Mutating an antibody Fv against a bacterial DUF3850 protein

The target was a bacterial protein containing a DUF3850 domain, and its binding site spanned strands, a helix and neighbouring loops.

Target sequence: MNHELKTWPPYYQAIIDGKKRFEIRKNDRCFSIGDVLRLREYDPAKELDPITEKYTGRYCYVRVDYVLSDFLALEEDYVAMSITLIN

Starting Fv: VH: EVQLVESGGGVVQPGGSLRLSCAASGFTFSDYYMHWVRQAPGKGLEWVSVIVDDDNYAYYADSVKGRFSISRDDSKNSLYLQMNSLRTEDTALYYCAKDKFFSFTASGPTDFRFDVWGQGTTVTVSS VL: QSVLTQPPSASGTPGQRVTISCSGSSSNSGDLYVNWYQQLPGTAPKLLIYSNKKRPSGVPDRFSGSKSGTSASLAISGLQSEDEADYYCAAGDDSGLPVFGGGTKLTVL

A model of the two together, with the target as the first chain:
């Protein structure tokens, strides 16, 4: 499955730098191992553009390699996912 | 005990500047988003600004953009708001507020929850 | 920009159930989650409800939240005189940045 997610600039930058190799999200998309996430950089500080909205134009693809759910230390309805950059 | 204590409020003329401080204790300050929220006399709550980390990833309400600058010093457990070019409509009680219990939440649009507030510091801008 | 609309006032008598509505005008409320804050006179706001319906520790279960479609509600059952306060809903705008409703002044008669 392919999912498209808004990603704020500091987290986007950390992911493409290879520092942030996980995502924690509400499981509103039923994320699964093998899913591909299109992470689109979305900047709340950007002026709203009628065409691009607040997307900066940067994006990356990551593959979900592992999913942690229903864990006591993780807030209900959230999942933690390991992710690997793909091009 | 988690506490937030604001200071630095006062009376200034339009066009003036003030710097607000918020001293935090009882939690690992660097793990949390920190916000300023204000309330004009007799009015509702208005969100002002958020800072993500001490590398200056910060966002502002349109009403203060370009005039206010939020910052934090994690080594001092302190949050700051530099307010420049003050206007009479900036007159308000200014609260600092602690967001999310975990420092690593979703990378995009997120639940916010202001679970701890200070008592506020009053800013009055009058001619 | 998103706007959260609340009635400016509400009232009830002790023991009754009162509800306060909160509706967005340009936001898809299905994508974002609503918080509720109580502000007693002369005090800082206090988180009452988060994620539409969850209560923090120490908030009585007579306070409940719900969301249906594009609107959210705070319900207070067993109304008490101490509940007289201003109540604010809050949610993220299209960017995820906080927006507060205009507030509802609750009077206990």
């Amino acid at each position: 499955m392919n999912h498209e997610l808004k990603t704020w600039p500091p987290y986007y930058q950390a992911i493409i730098d290879g520092k942030k190799r996980f995502e924690i999200r509400k499981n509103d998309r039923c994320f699964s191992i093998g899913d591909v996430l299109r992470l689109r950089e979305y900047d709340p500080a950007k002026e709203l553009d009628p065409i691009t909205e607040k997307y900066t134009g940067r994006y990356c693809y990551v593959r979900v390699d592992y999913v942690l759910s229903d864990f006591l230390a993780l807030e209900e309805d959230y999942v933690a996912m390991s992710i690997t950059l793909i091009n | 005990e988690v506490q937030l204590v604001e200071s630095g409020g006062g009376v200034v003329q339009p066009g003036g500047s003030l710097r607000l401080s918020c001293a935090a204790s009882g939690f690992t300050f660097s793990d949390y988003y920190m916000h300023w929220v204000r309330q004009a006399p007799g009015k509702g709550l208005e969100w002002v600004s958020v800072i993500v980390d001490d590398d200056n990833y910060a966002y502002y309400a349109d009403s203060v953009k370009g005039r206010f600058s939020i910052s934090r010093d994690d080594s001092k457990n302190s949050l700051y708001l530099q307010m420049n070019s003050l206007r009479t409509e900036d007159t308000a009680l200014y609260y600092c507020a602690k967001d999310k219990f975990f420092s690593f939440t979703a990378s995009g649009p997120t639940d916010f929850r202001f679970d701890v507030w200070g008592q506020g510091t009053t800013v009055t801008v009058s001619s | 920009q998103s706007v959260l609309t609340q009635p400016p006032s509400a009232s009830g008598t002790p023991g009754q159930r009162v509800t306060i509505s909160c509706s967005g005008s340009s936001s898809n409320s299905g994508d974002l989650y609503v918080n509720w804050y109580q502000q007693l006179p002369g005090t800082a706001p206090k988180l009452l409800i988060y994620s539409n319906k969850k209560r923090p520790s120490g908030v009585p279960d007579r306070f409940s939240g719900s969301k249906s479609g594009t609107s959210a509600s705070l319900a207070i059952s067993g109304l008490q005189s101490e509940d007289e306060a201003d109540y604010y809903c809050a949610a993220g705008d299209d960017s995820g940045l906080p927006v507060f409703g205009g507030g509802t002044k609750l009077t206990v008669l």

The site included Lys6 to Tyr11, Lys20 to Lys26, Tyr42 to Ala45 and Glu75 to Tyr78. Target residues carry no prefix, H: and L: mark the antibody's heavy and light chains, and numbering is sequential along each chain. All structures and binding outcomes here were computed, and none was measured. Each trial was built on and compared with the working design, the best so far, and its mutations were discarded unless stated otherwise.

Trial 1, H:A106D/H:G108S, changed CDR-H3, where the alanine grazed Tyr11 and Arg25 and the glycine grazed Trp8. Once it was made, the predicted interaction was undermined. The variant could not be placed reliably, leaving the cause unknown.

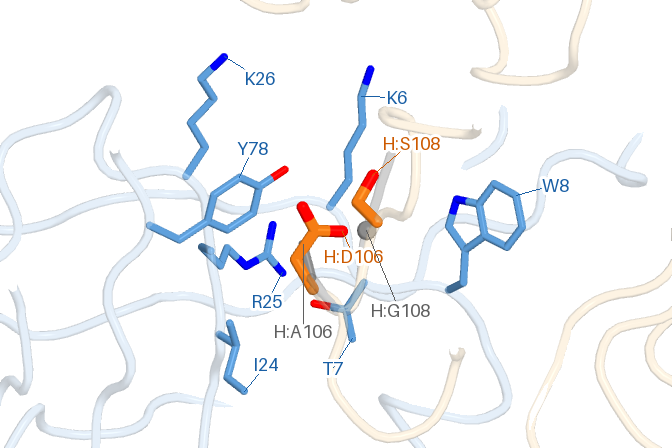
H:A106D/H:G108S near Trp8 and Arg25, with old side chains gray, new ones orange and target residues blue. Only one of the repeated predictions is pictured each time, with dashes for its possible hydrogen bonds; the description keeps to bonds found in a majority of the models.

Trial 2 was H:S107R/L:L97I. The serine hydrogen-bonded to Glu23 and paired backbones with Trp8, while the leucine lay against Trp8 and Pro44. With these mutations in place, predicted binding was weaker. No dependable pose emerged; arginine may have been too long for the serine's niche.

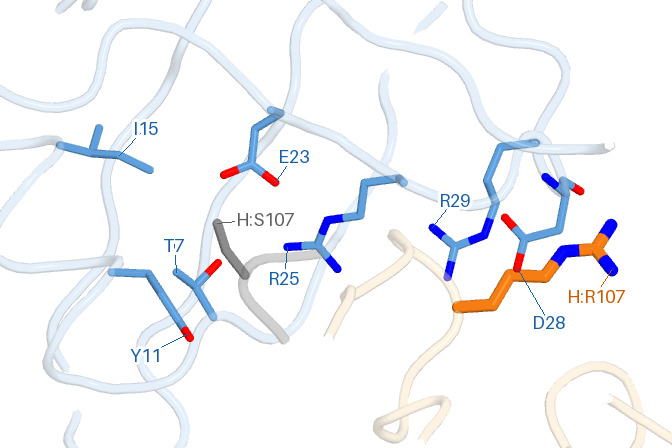
H:S107R overlaid on the earlier pose, near Glu23 and Arg25.

Trial 3, H:D53A/H:G108F, replaced a CDR-H2 aspartate without steady target contact and the glycine beside Trp8. The modelled interface was far more stable, and this became the working design. H:Phe108 rested against Lys6 and Trp8, and H:Ser107 gained hydrogen bonds to Glu23 and Arg25. The ring probably filled space that glycine left empty, although H:Ala53, still out of contact, may have contributed indirectly.

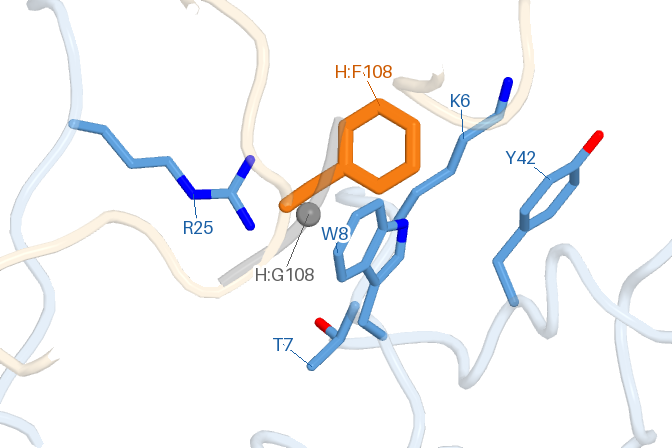
H:G108F beside Lys6 and Trp8.

Trial 4, H:F102I/L:L97F, changed a phenylalanine without steady contact and the leucine against Trp8 and Pro44. The predicted interaction was undermined. L:Phe97 kept both partners and H:Ile102 found none, so the contacts did not explain the decline.

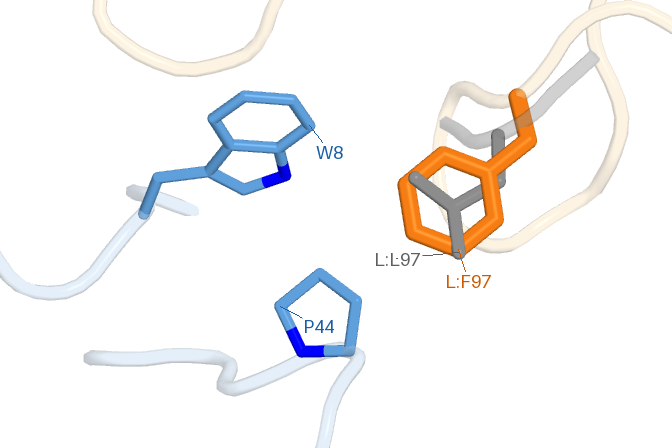
L:L97F beside Trp8 and Pro44.

Trial 5, H:Y59F/L:G96L, altered a tyrosine touching Trp8, Pro44 and Ala45 and a glycine skimming Trp8. Predicted binding was far weaker. H:Phe59 kept its contacts and L:Leu96 reached Lys6, but backbone hydrogen bonds from L:Asp94 to Lys6 and L:Ser95 to Trp8 disappeared. Replacing the flexible glycine may have distorted CDR-L3.

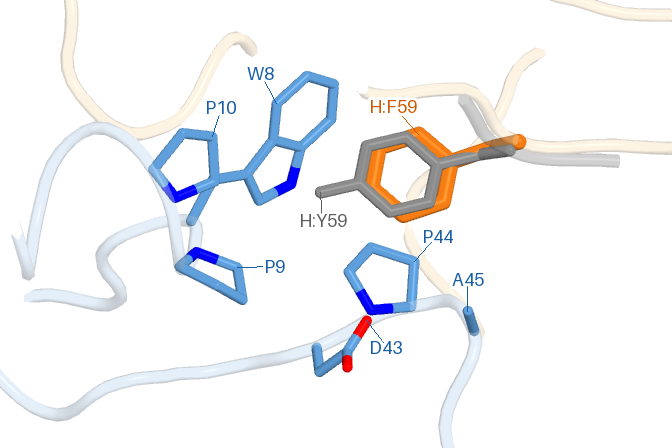
H:Y59F beside Trp8, Pro44 and Ala45.

Trial 6 was H:S107Y/L:K54Y. The serine bonded to Trp8, Glu23 and Arg25, and the lysine to Glu75 and the Glu76 backbone. The modelled interface was far less stable, with no trustworthy pose. Crowding at H:107 and loss of the lysine's salt bridge were both possible causes.

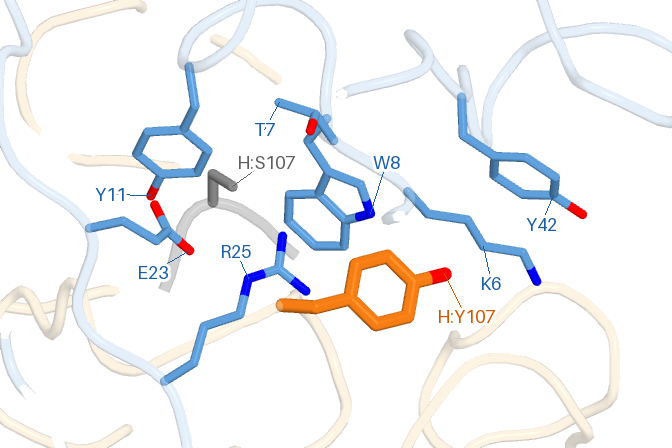
H:S107Y overlaid on the earlier pose, near Trp8, Glu23 and Arg25.

Trial 7, H:T105L/H:D111E, changed a threonine brushing Lys20 and Ile24 and an aspartate that hydrogen-bonded to Tyr78 near the like-charged Glu75. Once both were made, the predicted interaction was strengthened, and they entered the working design. H:Leu105 leaned on Ile24 and made backbone hydrogen bonds to Lys20 and Ile24. H:Glu111 retained Tyr78 without the close approach to Glu75. Better nonpolar packing, reduced repulsion or both could have been responsible.

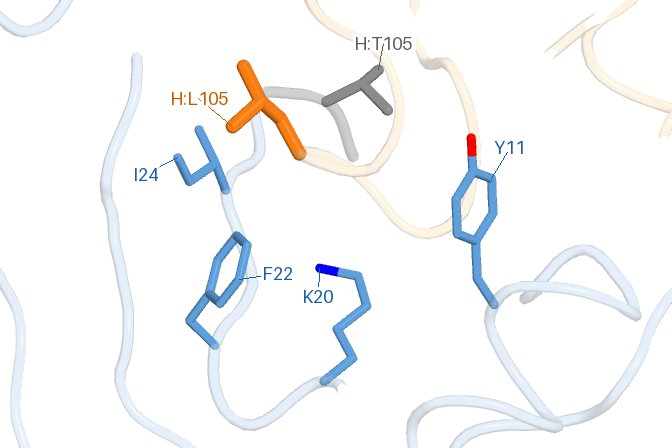
H:T105L beside Lys20 and Ile24.

Trial 8, L:D31R/L:S95D, replaced an aspartate without steady contact and a serine that touched Pro44 and bonded through its backbone to Trp8. Predicted binding was about the same. L:Asp95 added a hydrogen bond to Tyr42 and a salt bridge to the target's Lys54. These gains may have been offset, as L:Arg31 approached the like-charged Arg29 and L:Leu97 left Pro44.

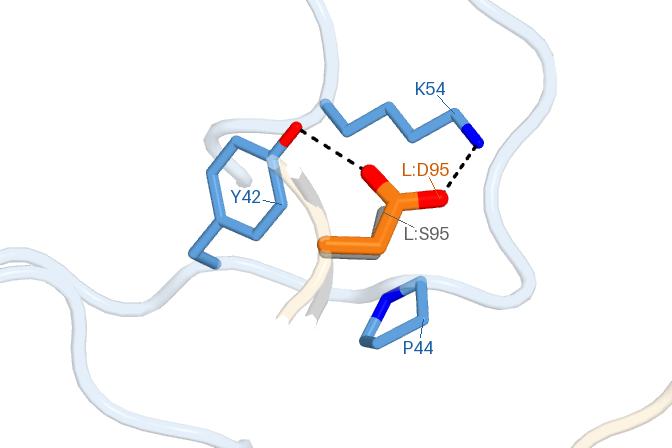
L:S95D beside Tyr42, Pro44 and Lys54 of the target.

Trial 9, H:T110I/L:S95D, paired that serine mutation with one at a threonine grazing Lys26 and Tyr78. The modelled interface was about as stable as before. L:Asp95 repeated its contacts and H:Ile110 met Ile24, Arg25 and Tyr78, but L:Ser51 lost its hydrogen bond to Lys26, and L:Lys54 exchanged Asp77 for Glu75. Gains and losses may have cancelled.

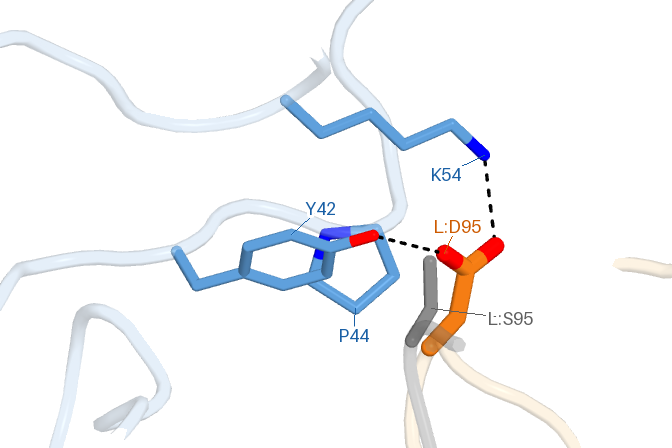
L:S95D with target residues Tyr42, Pro44 and Lys54.

Trial 10, H:E111D/L:S95D, combined the same serine mutation with shortening of the glutamate bonded to Tyr78. The predicted interaction was undermined, although H:Asp111 kept Tyr78 and gained a salt bridge to Lys26. Since the other L:Asp95 variants had been neutral, the shorter acid was the likelier cause, for reasons the contacts did not reveal.

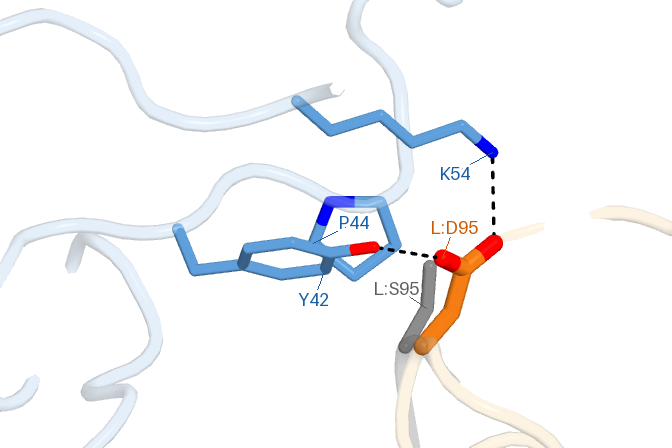
L:S95D near the target's Tyr42, Pro44 and Lys54.

Trial 11, H:F108L/L:S51G, replaced the ring against Lys6 and Trp8 and the serine bonded to Lys26. With both in place, predicted binding was far weaker. H:Leu108 kept the same partners, whereas L:Gly51 had none. Leucine may have matched Trp8 less well than a flat ring, and the lost hydrogen bond may have added to the cost.

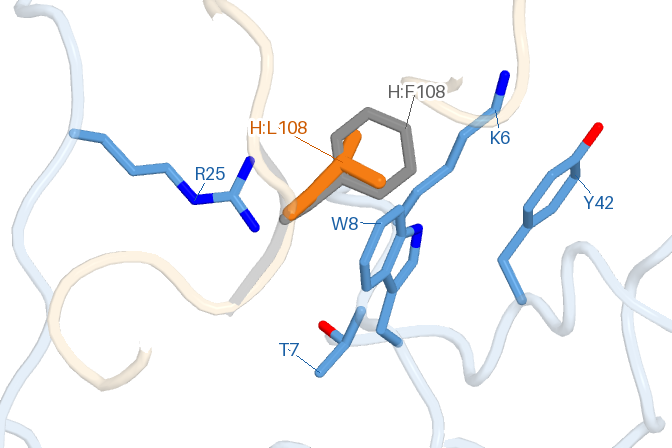
H:F108L beside Lys6 and Trp8.

Trial 12, H:Y33E/H:R113H, changed a tyrosine that touched and hydrogen-bonded to Tyr11 and an arginine salt-bridged to Glu75. The modelled interface was less stable. H:Glu33 kept only the hydrogen bond, and H:His113 lost steady contact. Giving up either the aromatic packing or the charge pair could account for this.

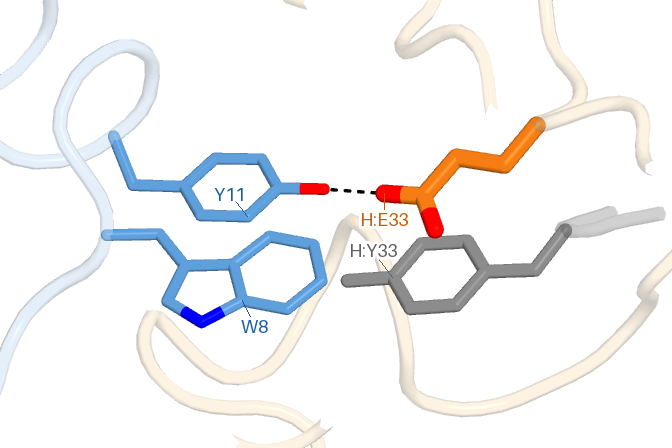
H:Y33E beside Trp8 and Tyr11.

Trial 13, H:F108S/H:E111D, shrank the residues touching Lys6 and Trp8 and bonding to Tyr78, respectively. The predicted interaction was severely undermined. H:Ser108 reached Lys6 but not Trp8, and H:Phe104 lost its backbone bond to Lys20. H:Asp111 behaved much as in trial 10, so the larger decline suggested that the missing ring mattered.

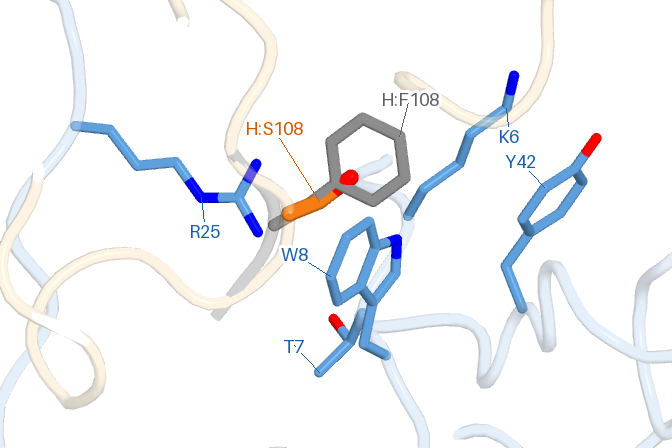
H:F108S beside Lys6 and Trp8.

Trial 14, H:S107N/L:S51H, replaced the serine bonded to Trp8, Glu23 and Arg25 and the serine bonded to Lys26. Predicted binding was weaker. H:Asn107 gained Lys20 but lost Arg25 and the backbone bond to Glu23. L:His51 traded Lys26 for Glu75, Glu76 and Tyr78, while L:Lys54 lost Asp77. The larger side chains apparently rearranged polar networks that the serines fitted better.

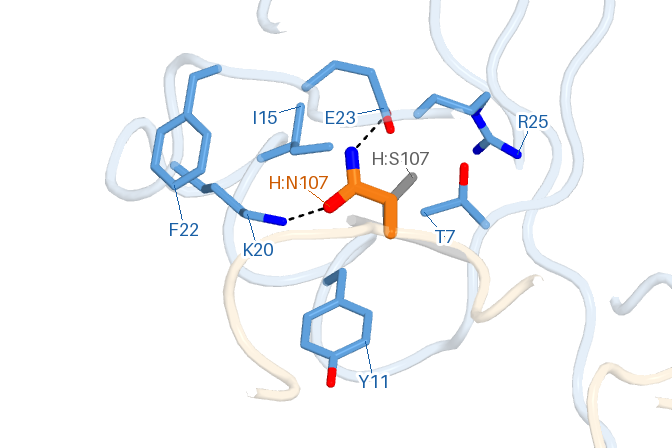
H:S107N beside Lys20, Glu23 and Arg25.

Trial 15, H:F108W/H:R113H, enlarged the ring on Lys6 and Trp8 and replaced the arginine paired with Glu75. The modelled interface was far less stable. H:Trp108 additionally reached Thr7 and Tyr42, but the Glu75 salt bridge and the bond from H:Glu111 to Tyr78 were lost. The decline exceeded that with H:His113 in trial 12, suggesting that the bulkier ring disturbed the loop.

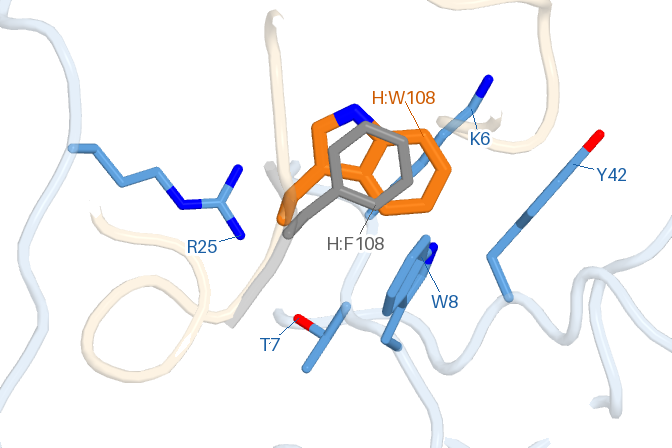
H:F108W beside Lys6, Thr7, Trp8 and Tyr42.

Trial 16, H:S107Y/H:F108T, changed the serine bonded to Trp8, Glu23 and Arg25 and the adjacent ring on Lys6 and Trp8. The predicted interaction was severely undermined, and the pose was uncertain. Tyrosine may have crowded one position while threonine underfilled the other.

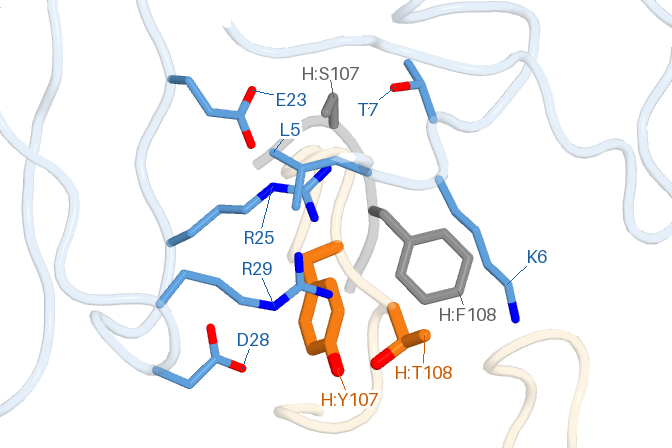
H:S107Y/H:F108T overlaid on the earlier pose, near Lys6, Glu23 and Arg25.

Trial 17, H:F108H/L:D31F, replaced that same ring and an aspartate without steady contact. Predicted binding was far weaker. H:His108 still touched Lys6 and Trp8, L:Phe31 found no partner, and H:Phe104 lost its bond to Lys20. A smaller, more polar ring probably suited this surface poorly, although an indirect effect of L:Phe31 remained possible.

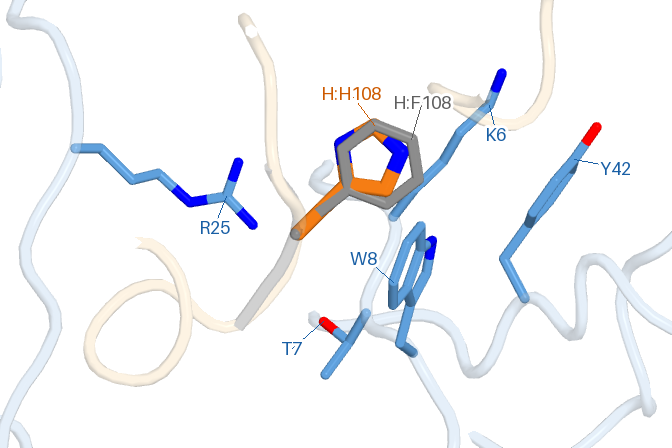
H:F108H beside Lys6 and Trp8.

Trial 18 was H:F104V/L:Y33H. The phenylalanine lay against Tyr11 and made backbone hydrogen bonds to Tyr11 and Lys20, while the tyrosine touched Lys26. The modelled interface was less stable. L:His33 retained Lys26, but H:Val104 only brushed Tyr11 and lost those bonds, suggesting that the larger side chain had helped seat the loop.

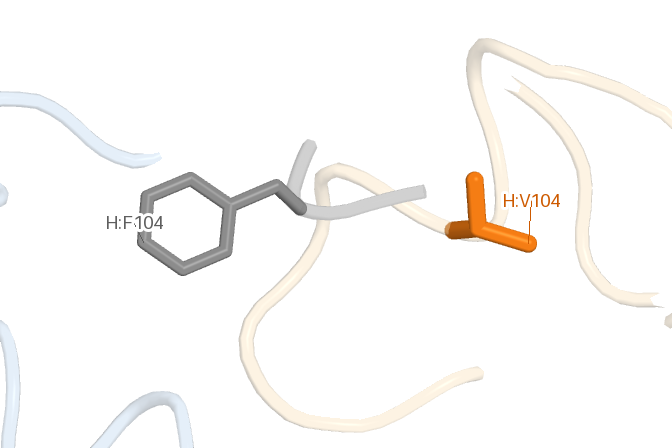
H:F104V with the old binder overlaid on the new pose, and no target residue near enough to draw.

The best design overall came from trial 7 and carried H:D53A/H:T105L/H:G108F/H:D111E. It was predicted to bind far better than the starting Fv, with moderate confidence in its interface.

Final Fv: VH: EVQLVESGGGVVQPGGSLRLSCAASGFTFSDYYMHWVRQAPGKGLEWVSVIVADDNYAYYADSVKGRFSISRDDSKNSLYLQMNSLRTEDTALYYCAKDKFFSFLASFPTEFRFDVWGQGTTVTVSS VL: QSVLTQPPSASGTPGQRVTISCSGSSSNSGDLYVNWYQQLPGTAPKLLIYSNKKRPSGVPDRFSGSKSGTSASLAISGLQSEDEADYYCAAGDDSGLPVFGGGTKLTVL

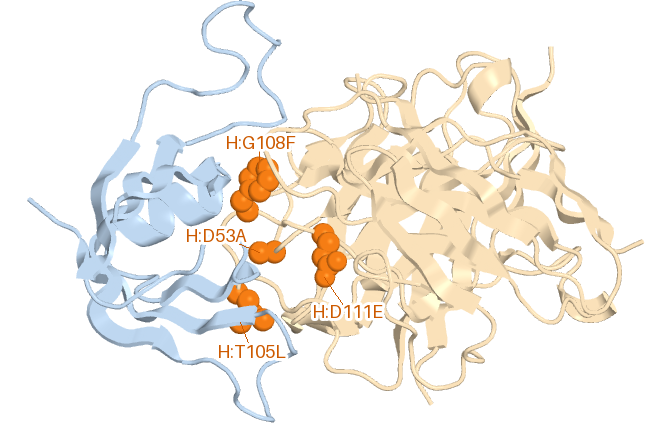
The final complex, with the target pale blue, the binder pale orange and side chains that differ from the start as orange spheres.

The predictions favored an interface centred on CDR-H3, although paired mutations left each individual contribution an inference. The preferred loop had phenylalanine at H:104 against Tyr11, leucine at H:105 against Ile24, a small serine at H:107 bonding to Trp8, Glu23 and Arg25, and phenylalanine at H:108 against Lys6 and Trp8. Glutamate at H:111 met Tyr78, and arginine at H:113 paired with Glu75. Around this loop, the models favored keeping H:Tyr33 on Tyr11, L:Ser51 at Lys26, H:Tyr59 and L:Leu97 on Trp8 and Pro44, and glycine at L:96.

The predictions argued against enlarging H:107, against smaller, larger or more polar replacements for H:Phe108, and against disturbing the backbone hydrogen bonds of CDR-H3 and CDR-L3. Extra contacts at L:95 and H:110 brought no predicted net gain in the combinations tried.